# Designing a minibinder against peptide-methionine (S)-S-oxide reductase

## The starting design

The starting design is a helical, 63-residue minibinder set against peptide-methionine (S)-S-oxide reductase from Pseudomonadota, an enzyme that repairs oxidized methionine. All structures and outcomes here, including any statement about binding, come from computation, not measurement.

Target sequence: MAKAGFGGGCHWCTEGVFQALRGVAQVDQGFVQSDAPADTWSEGVIVTFDPSVVPLATLSEVHLRTHSAARARSPRSKYRSAIYIFEESQRPEAELAIDRFTDASGKPVHTLVLPFKGFRASDERYQNYYRTDPSRPFCRRYIDPKLDHIRRHFSELALPEAKPTVGEIDMKSEPGPVRASRTDRRSDRFCP

Starting binder sequence: MIEILDKLSEKDKAELAEVYDKGGGKAFYKLVRKIVLRYYPDADDEEIEQYKFFLIDYLKENR

The predicted pose of the binder on its target:
């Protein structure tokens, strides 16, 4: 088993994405720290995985395609875009994934490759946010589209959908005005 | 996102609950936007919407 960290946007999304992949044995969701200037605690996950089933480059590609990697953020952001390496020998694989994604997207990618220096778990009440109730409006709006993307574009890695019985959507949760003029599906954060 | 709960005053919580109970929708989003931008001036529209959905879940689970 190997370990790597991933940050970029809300860690509930990142948790849900990695928990849906074959070869991922464990996802620890919380806050991740690196060296200055990225020594602030930023939302992220630590992924324990079998590299013979899913290599770091593949996990890195999934991450880059499921969060806003092209958005510039300070290294000190609570949502810094990063791949955290546990060993310097992992760096070429993470950088290769970023290089490939940059070429495919045609935009600068702001994801950092950073040494792992610390982890703090979120409050237990907020662990496994998708798995405990995938019917939450957040899960339907921000996590389900990413899981759909994984099923379409990484089908050999996608675990069978572990749906609870689908319940009716709570009408009080209807979205407010606007978002950008894009389609409501999500994937607008990754390069199609 | 849970960290916003440490910043919300009791007045903020009461307003959020009242507006949510009146049907939510645009009024709730506008209130969430106002509150989020007070504490996180650099939040973008996606972050504000994510806080909205989190606060809906919080209000459902804590009442």
């Amino acid at each position: 088993m190997a370990k790597a960290g991933f940050g970029g946007g809300c860690h509930w999304c990142t948790e849900g994405v990695f928990q849906a992949l074959r070869g991922v044995a464990q996802v620890d969701q919380g806050f991740v720290q690196s060296d200055a200037p990225a020594d602030t605690w930023s939302e992220g996950v630590i992924v324990t995985f079998d590299p013979s089933v899913v290599p770091l480059a593949t996990l890195s590609e999934v991450h880059l395609r499921t969060h806003s990697a092209a958005r510039a953020r300070s290294p000190r952001s609570k949502y810094r875009s990063a791949i955290y390496i546990f060993e310097e020998s992992q760096r070429p694989e993470a950088e290769l994934a970023i290089d490939r994604f940059t070429d495919a997207s045609g935009k600068p990618v702001h994801t950092l490759v950073l040494p792992f220096k610390g982890f703090r778990a979120s409050d237990e009440r907020y662990q496994n946010y998708y798995r405990t109730d995938p019917s939450r409006p957040f899960c339907r709006r921000y996590i389900d589209p990413k899981l759909d993307h994984i099923r379409r574009h990484f089908s050999e890695l996608a675990l069978p959908e572990a749906k609870p019985t689908v319940g009716e959507i709570d009408m009080k949760s209807e979205p407010g005005p606007v978002r950008a003029s894009r389609t409501d599906r999500r994937s607008d954060r990754f390069c199609p | 996102m849970i960290e916003i709960l440490d910043k919300l005053s009791e007045k903020d919580k009461a307003e959020l609950a009242e507006v949510y109970d009146k049907g939510g929708g645009k009024a709730f989003y506008k209130l969430v936007r106002k509150i989020v931008l007070r504490y996180y001036p650099d939040a973008d529209d996606e972050e504000i919407e994510q806080y909205k959905f989190f606060l809906i879940d919080y209000l459902k689970e804590n009442r």

The binder meets the target with its N-terminus, its fourth helix and the loop leading into that helix. Binder Met1, Ile2, Gln50, Phe53 and Phe54 cover an aromatic patch formed by target Trp12, Tyr126, Phe138 and Tyr142. Around it, binder Asp44, Glu47, Glu49 and Glu61 form salt bridges with target Arg71, Arg73, Arg141 and Arg136.

Each candidate makes one or more swaps in the binder and is compared with the best design so far.

## M1R/Q50G

M1R/Q50G underperforms the starting design in silico. At the binder's N-terminus, Met1 packs against target Trp12 and Phe138 and makes a backbone hydrogen bond to target Glu43. Arginine trades these for a salt bridge to Glu43. In helix 4, glycine gives up Gln50's packing on target Phe138 and Tyr142, and the binder shifts. Both swaps uncover aromatic surface, which the new charge pair apparently cannot offset.

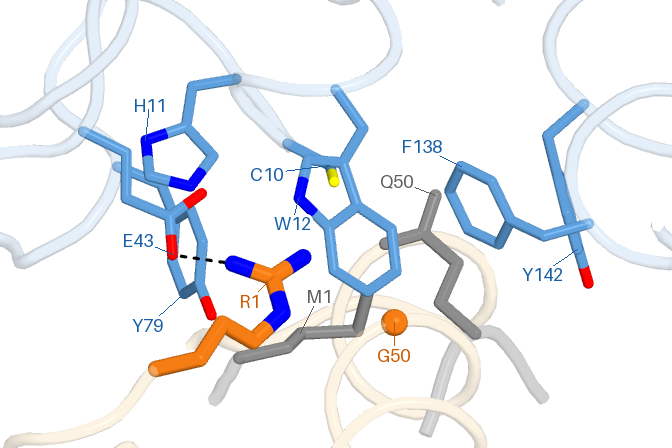
M1R/Q50G near target Trp12, Glu43, Phe138 and Tyr142, with old side chains in gray, new ones in orange and target residues in blue. Each close-up shows one of several predicted models, with close polar atoms joined by dashes; some don't hold up in repeat predictions, and the text doesn't count them.

## F54Y/K60E

F54Y/K60E is a large predicted loss. Binder Phe54, in helix 4, lies against target Trp12 and Tyr126, whereas tyrosine keeps only Trp12 and the pose moves. Position 60 has no stable contact with either side chain. The added hydroxyl may suit this nonpolar spot poorly, though the charge reversal could also contribute.

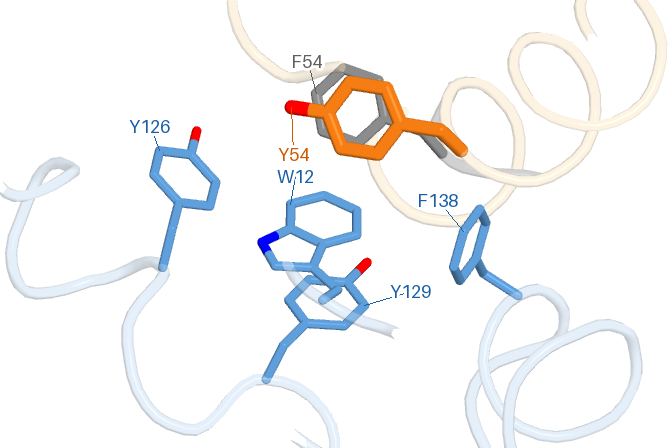
F54Y beside target Trp12, Tyr126 and Phe138.

## D57E

D57E outperforms the starting design in silico and becomes the best design so far. Binder Asp57, late in helix 4, hydrogen-bonds to target Tyr129 and rests against target Arg136. The longer glutamate only grazes these residues and Pro137, so the contacts do not explain the gain. Glutamate generally favors helices more than aspartate does, which may play a part.

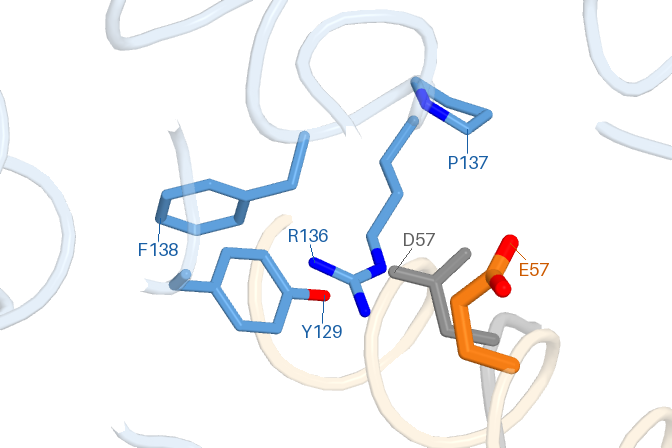
D57E beside target Tyr129, Arg136 and Pro137.

## E46Y/Q50N

E46Y/Q50N is expected to hurt badly. Binder Glu46 and Gln50 sit a turn apart on helix 4, both against target Tyr142, with Gln50 also reaching Phe138. The candidate yields no reliable pose, so its contacts cannot be read, and neither the bulkier ring nor the shorter amide can be singled out.

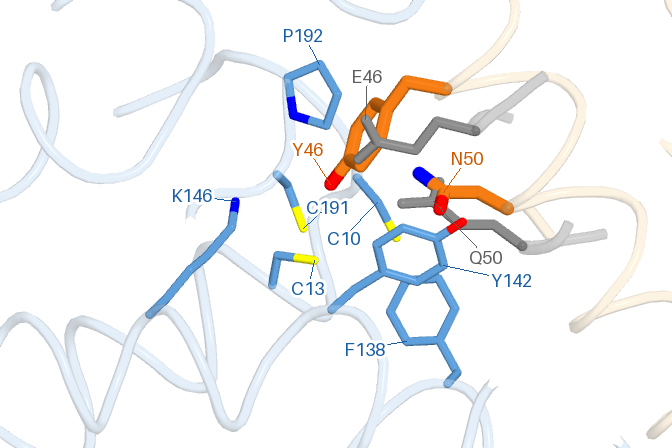
E46Y/Q50N near target Phe138 and Tyr142.

## F53Q/I56Y

F53Q/I56Y gives a predicted loss. Binder Phe53 nestles among target Pro137, Phe138, Arg141 and Tyr142, while glutamine leaves that site and touches target Trp12 instead. The binder moves, and its Met1 loses hold of target Trp12, Glu43 and Phe138. Position 56 stays out of steady contact, so the missing ring at 53 is the likelier cause.

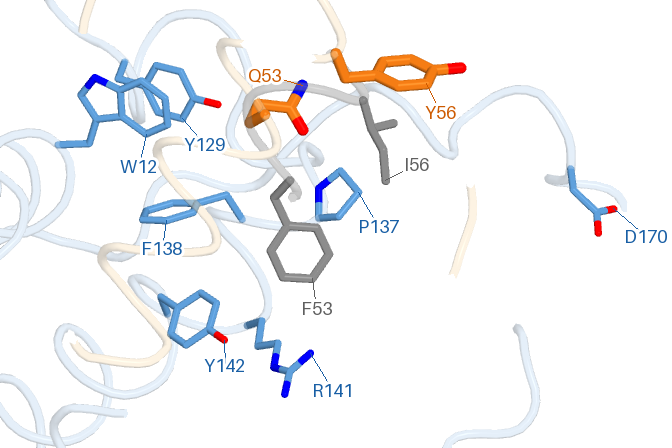
F53Q/I56Y with target Trp12, Pro137, Phe138, Arg141 and Tyr142.

## M1V/D45L

M1V/D45L comes out level in silico and is not kept. Binder Val1 retains the packing on target Trp12 and the backbone bond to target Glu43. It gives up target Phe138 but adds packing on Cys10 and a backbone bond to Tyr79. Position 45, in helix 4, makes no lasting contact before or after. A smaller hydrophobic residue seems acceptable at the N-terminus.

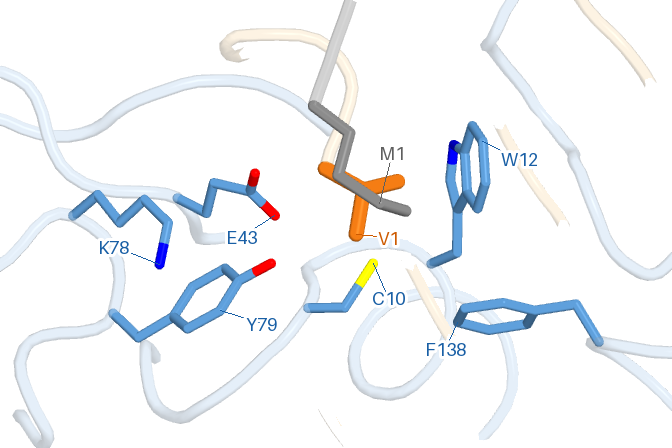
M1V among target Cys10, Trp12, Glu43, Tyr79 and Phe138.

## Y29W/E47A

Y29W/E47A underperforms by a wide margin in silico. In the best design so far, binder Glu47 on helix 4 forms a salt bridge with target Arg73 and leans on target Tyr79. Alanine does neither. On helix 3, Trp29 reaches target Gly176 and Pro177, where tyrosine had no regular partner. Removing an acid from beside an arginine-bearing loop plausibly costs more than this packing returns.

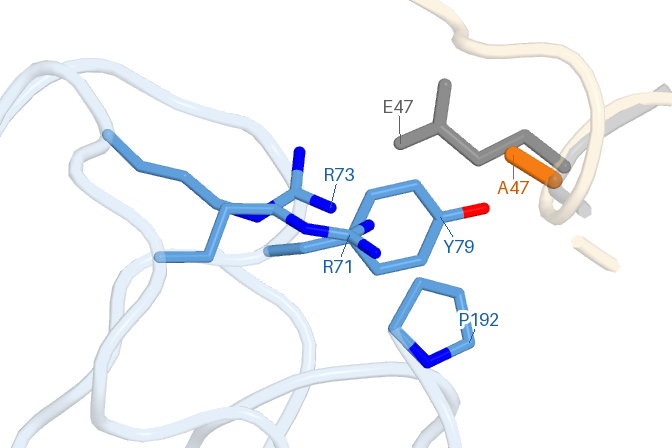
E47A facing target Arg71, Arg73 and Tyr79.

## Y29K/Y51I

Y29K/Y51I is expected to hurt. Binder Tyr51, in helix 4, hydrogen-bonds to target Lys78. Isoleucine has no hydroxyl to offer and loses contact, and the pose changes. Position 29 has no settled contact as tyrosine or lysine. The lost bond is a reasonable explanation, although a positive charge at 29 might matter too.

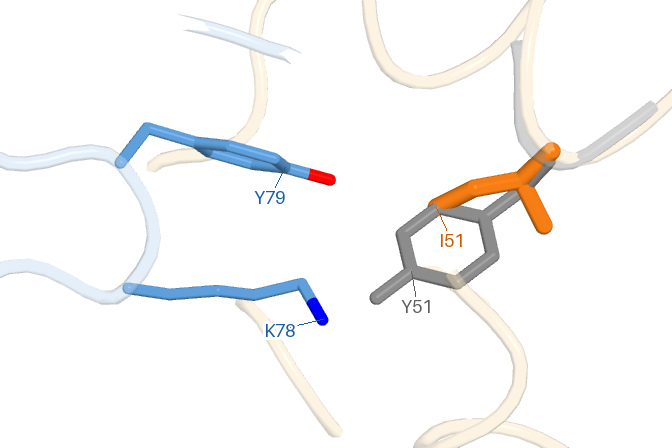
Y51I near target Lys78 and Tyr79.

## E47W/K52Y

With E47W/K52Y, the predicted loss is large. Binder Trp47 spreads over target Arg73, Lys78 and Tyr79 but cannot make glutamate's salt bridge. Further along helix 4, Tyr52 just brushes target Pro177, where lysine had no steady contact. The binder shifts and its Asp44 takes over pairing with target Arg73. Bulk appears to be a poor substitute for charge at 47, though the swaps are not separated.

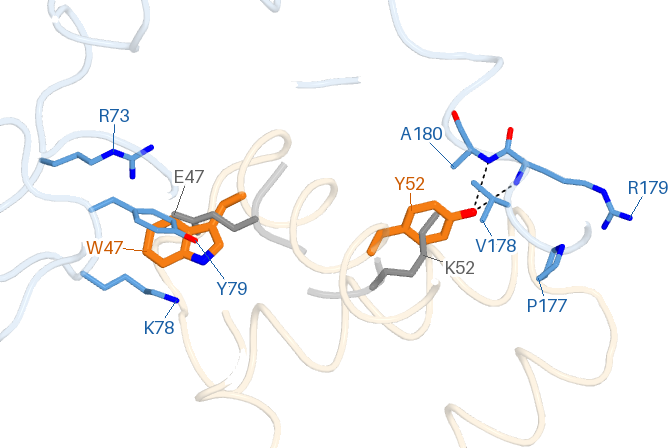
E47W/K52Y near target Arg73, Lys78, Tyr79 and Pro177.

## E49Q

E49Q on its own underperforms sharply in silico. Binder Glu49, in helix 4, makes a salt bridge to target Arg141 and a hydrogen bond to target Tyr142. Glutamine loses both, barely reaching Tyr142, and the binder repositions. Because the two side chains are nearly the same size, the result points to the negative charge as the feature that matters.

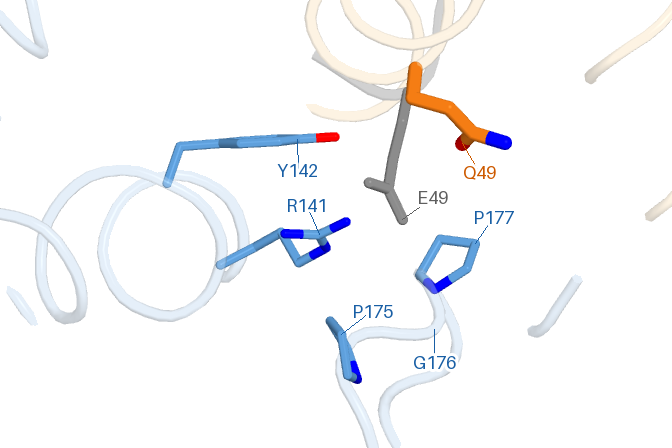
E49Q beside target Arg141 and Tyr142.

## E49Q/F54I

E49Q/F54I is also expected to hurt severely. Binder Gln49 again lacks the bonds to target Arg141 and Tyr142. Binder Ile54 keeps target Trp12 but exchanges Tyr126 for Phe138, and in the shifted pose binder Met1 leaves Trp12 and Phe138. E49Q alone already brings a large predicted loss, so this candidate shows only that isoleucine does not rescue it.

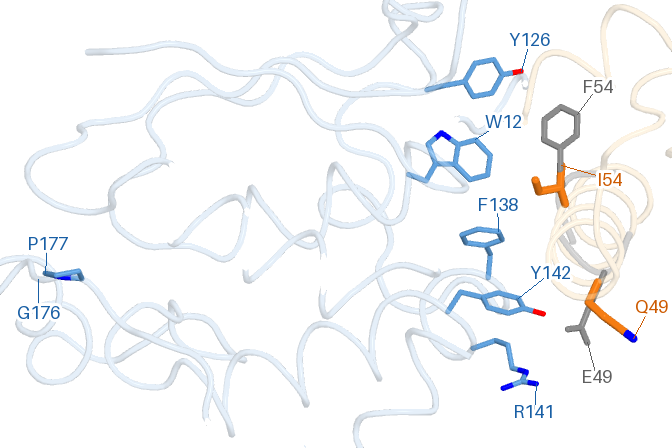
E49Q/F54I with target Trp12, Tyr126, Phe138, Arg141 and Tyr142.

## E47D/F54T

E47D/F54T brings a steep predicted loss. Binder Asp47 keeps the charge, pairing with target Arg71 and Arg73, but no longer packs on target Tyr79. Small, polar Thr54 touches target Trp12 without reaching Tyr126, and the pose moves. Salt bridges from 47 are evidently not enough here. The shorter acid, the missing ring or both may be responsible.

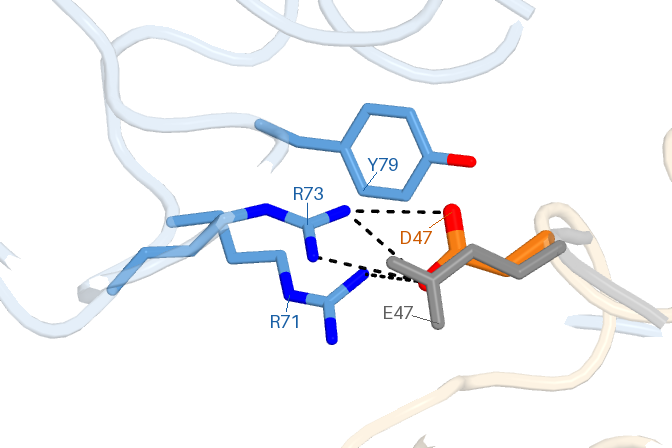
E47D facing target Arg71, Arg73 and Tyr79.

## Y20K

Y20K is expected neither to help nor to hurt, and is not carried forward. Binder position 20, on helix 2, has no consistent target contact as either residue. The pose shifts and binder Ile2 picks up target Trp12, but the swap itself seems to lie outside the working interface.

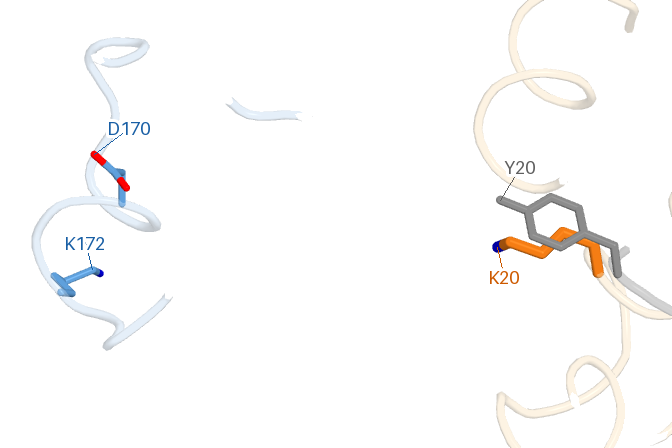
Y20K with target Asp170 and Lys172.

## I2F/A43V

I2F/A43V is a predicted gain and becomes the best design so far, joining D57E. At the start of helix 1, binder Ile2 packs only on target Tyr126, while phenylalanine extends to target Phe31, Ser122 and Asp123 as well. In the loop before helix 4, binder Val43 meets target Tyr79, which alanine did not steadily touch. Binder Glu3 also settles against target Phe31. Both swaps add hydrophobic packing with no listed contact lost, so either or both may supply the gain.

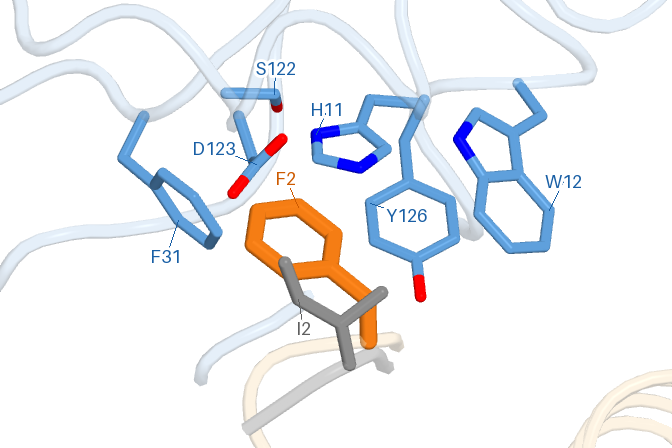
I2F among target Phe31, Ser122, Asp123 and Tyr126.

## F53E/K60R

F53E/K60R underperforms heavily in silico. Of Phe53's target partners, binder Glu53 keeps only Phe138, and binder Glu49 loses its hydrogen bond to target Tyr142. Binder Arg60 skims target Pro137, where lysine had no stable contact, and binder Glu57 gains a salt bridge to target Arg136. Although target Arg141 is close by, the site at 53 seems to prefer a ring to an acid.

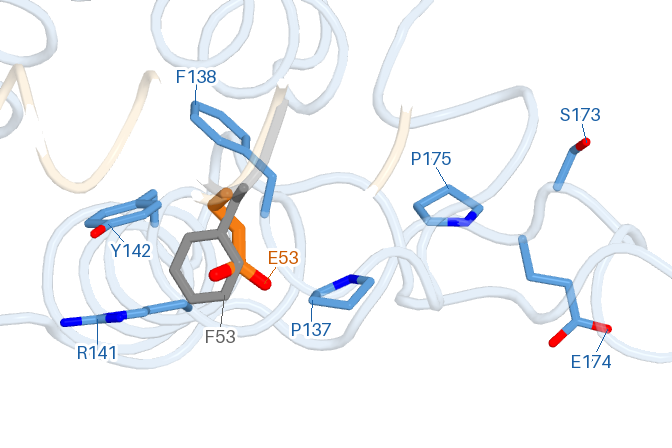
F53E beside target Pro137, Phe138, Arg141 and Tyr142.

## Y58F

Y58F makes no appreciable difference in silico and is not adopted. Binder position 58, in helix 4, has no steady target contact with or without the hydroxyl, which fits the unchanged outcome.

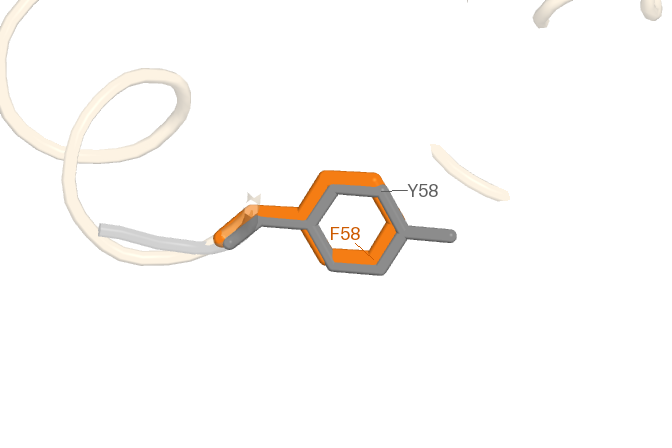
Y58F, with no target residue near enough to be drawn.

## The final design

The best design overall is I2F/A43V/D57E. It outperforms the starting design by a wide margin in silico, and its interface is predicted with confidence.

Final binder sequence: MFEILDKLSEKDKAELAEVYDKGGGKAFYKLVRKIVLRYYPDVDDEEIEQYKFFLIEYLKENR

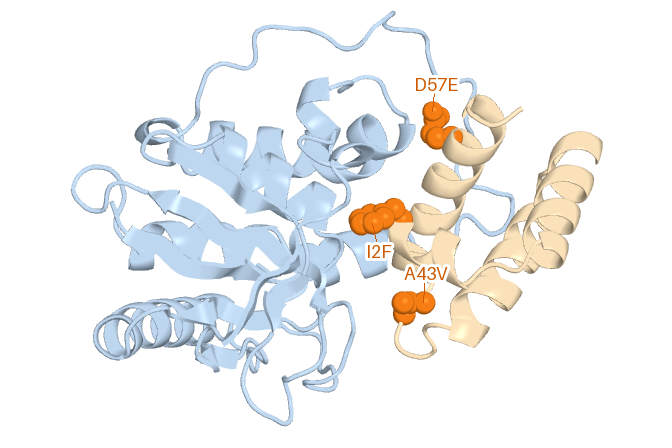
The whole final complex, with the target in pale blue, the binder in pale orange and side chains that differ from the start as orange spheres.

## What this target wants

The predictions favor hydrophobic cover for the target's aromatic patch. Binder Phe53 fills the site among target Pro137, Phe138, Arg141 and Tyr142, and binder Phe54 spans target Trp12 and Tyr126. Every candidate replacing either ring is a predicted loss, although each carries a second swap. Methionine or valine suits binder position 1, and the pair Phe2 and Val43 extends the binder's packing to target Phe31 and Tyr79.

Around that patch, the predictions favor acids facing the target's arginines. The clearest case is binder Glu49, paired with target Arg141 and Tyr142. Binder Glu47 is also worth keeping, with the charge for target Arg71 and Arg73 and the length to lie on Tyr79. With less certainty, so are binder Gln50 against target Phe138 and Tyr142, and binder Tyr51 with its bond to target Lys78. Glutamate is preferred to aspartate at 57, for reasons the contacts leave open.

The changes to avoid are neutralizing binder Glu49, putting polar side chains at 53 or 54, and trading an existing salt bridge or hydrogen bond for nonpolar bulk. Binder positions 20 and 58 tolerate the swaps tried but offer no predicted gain.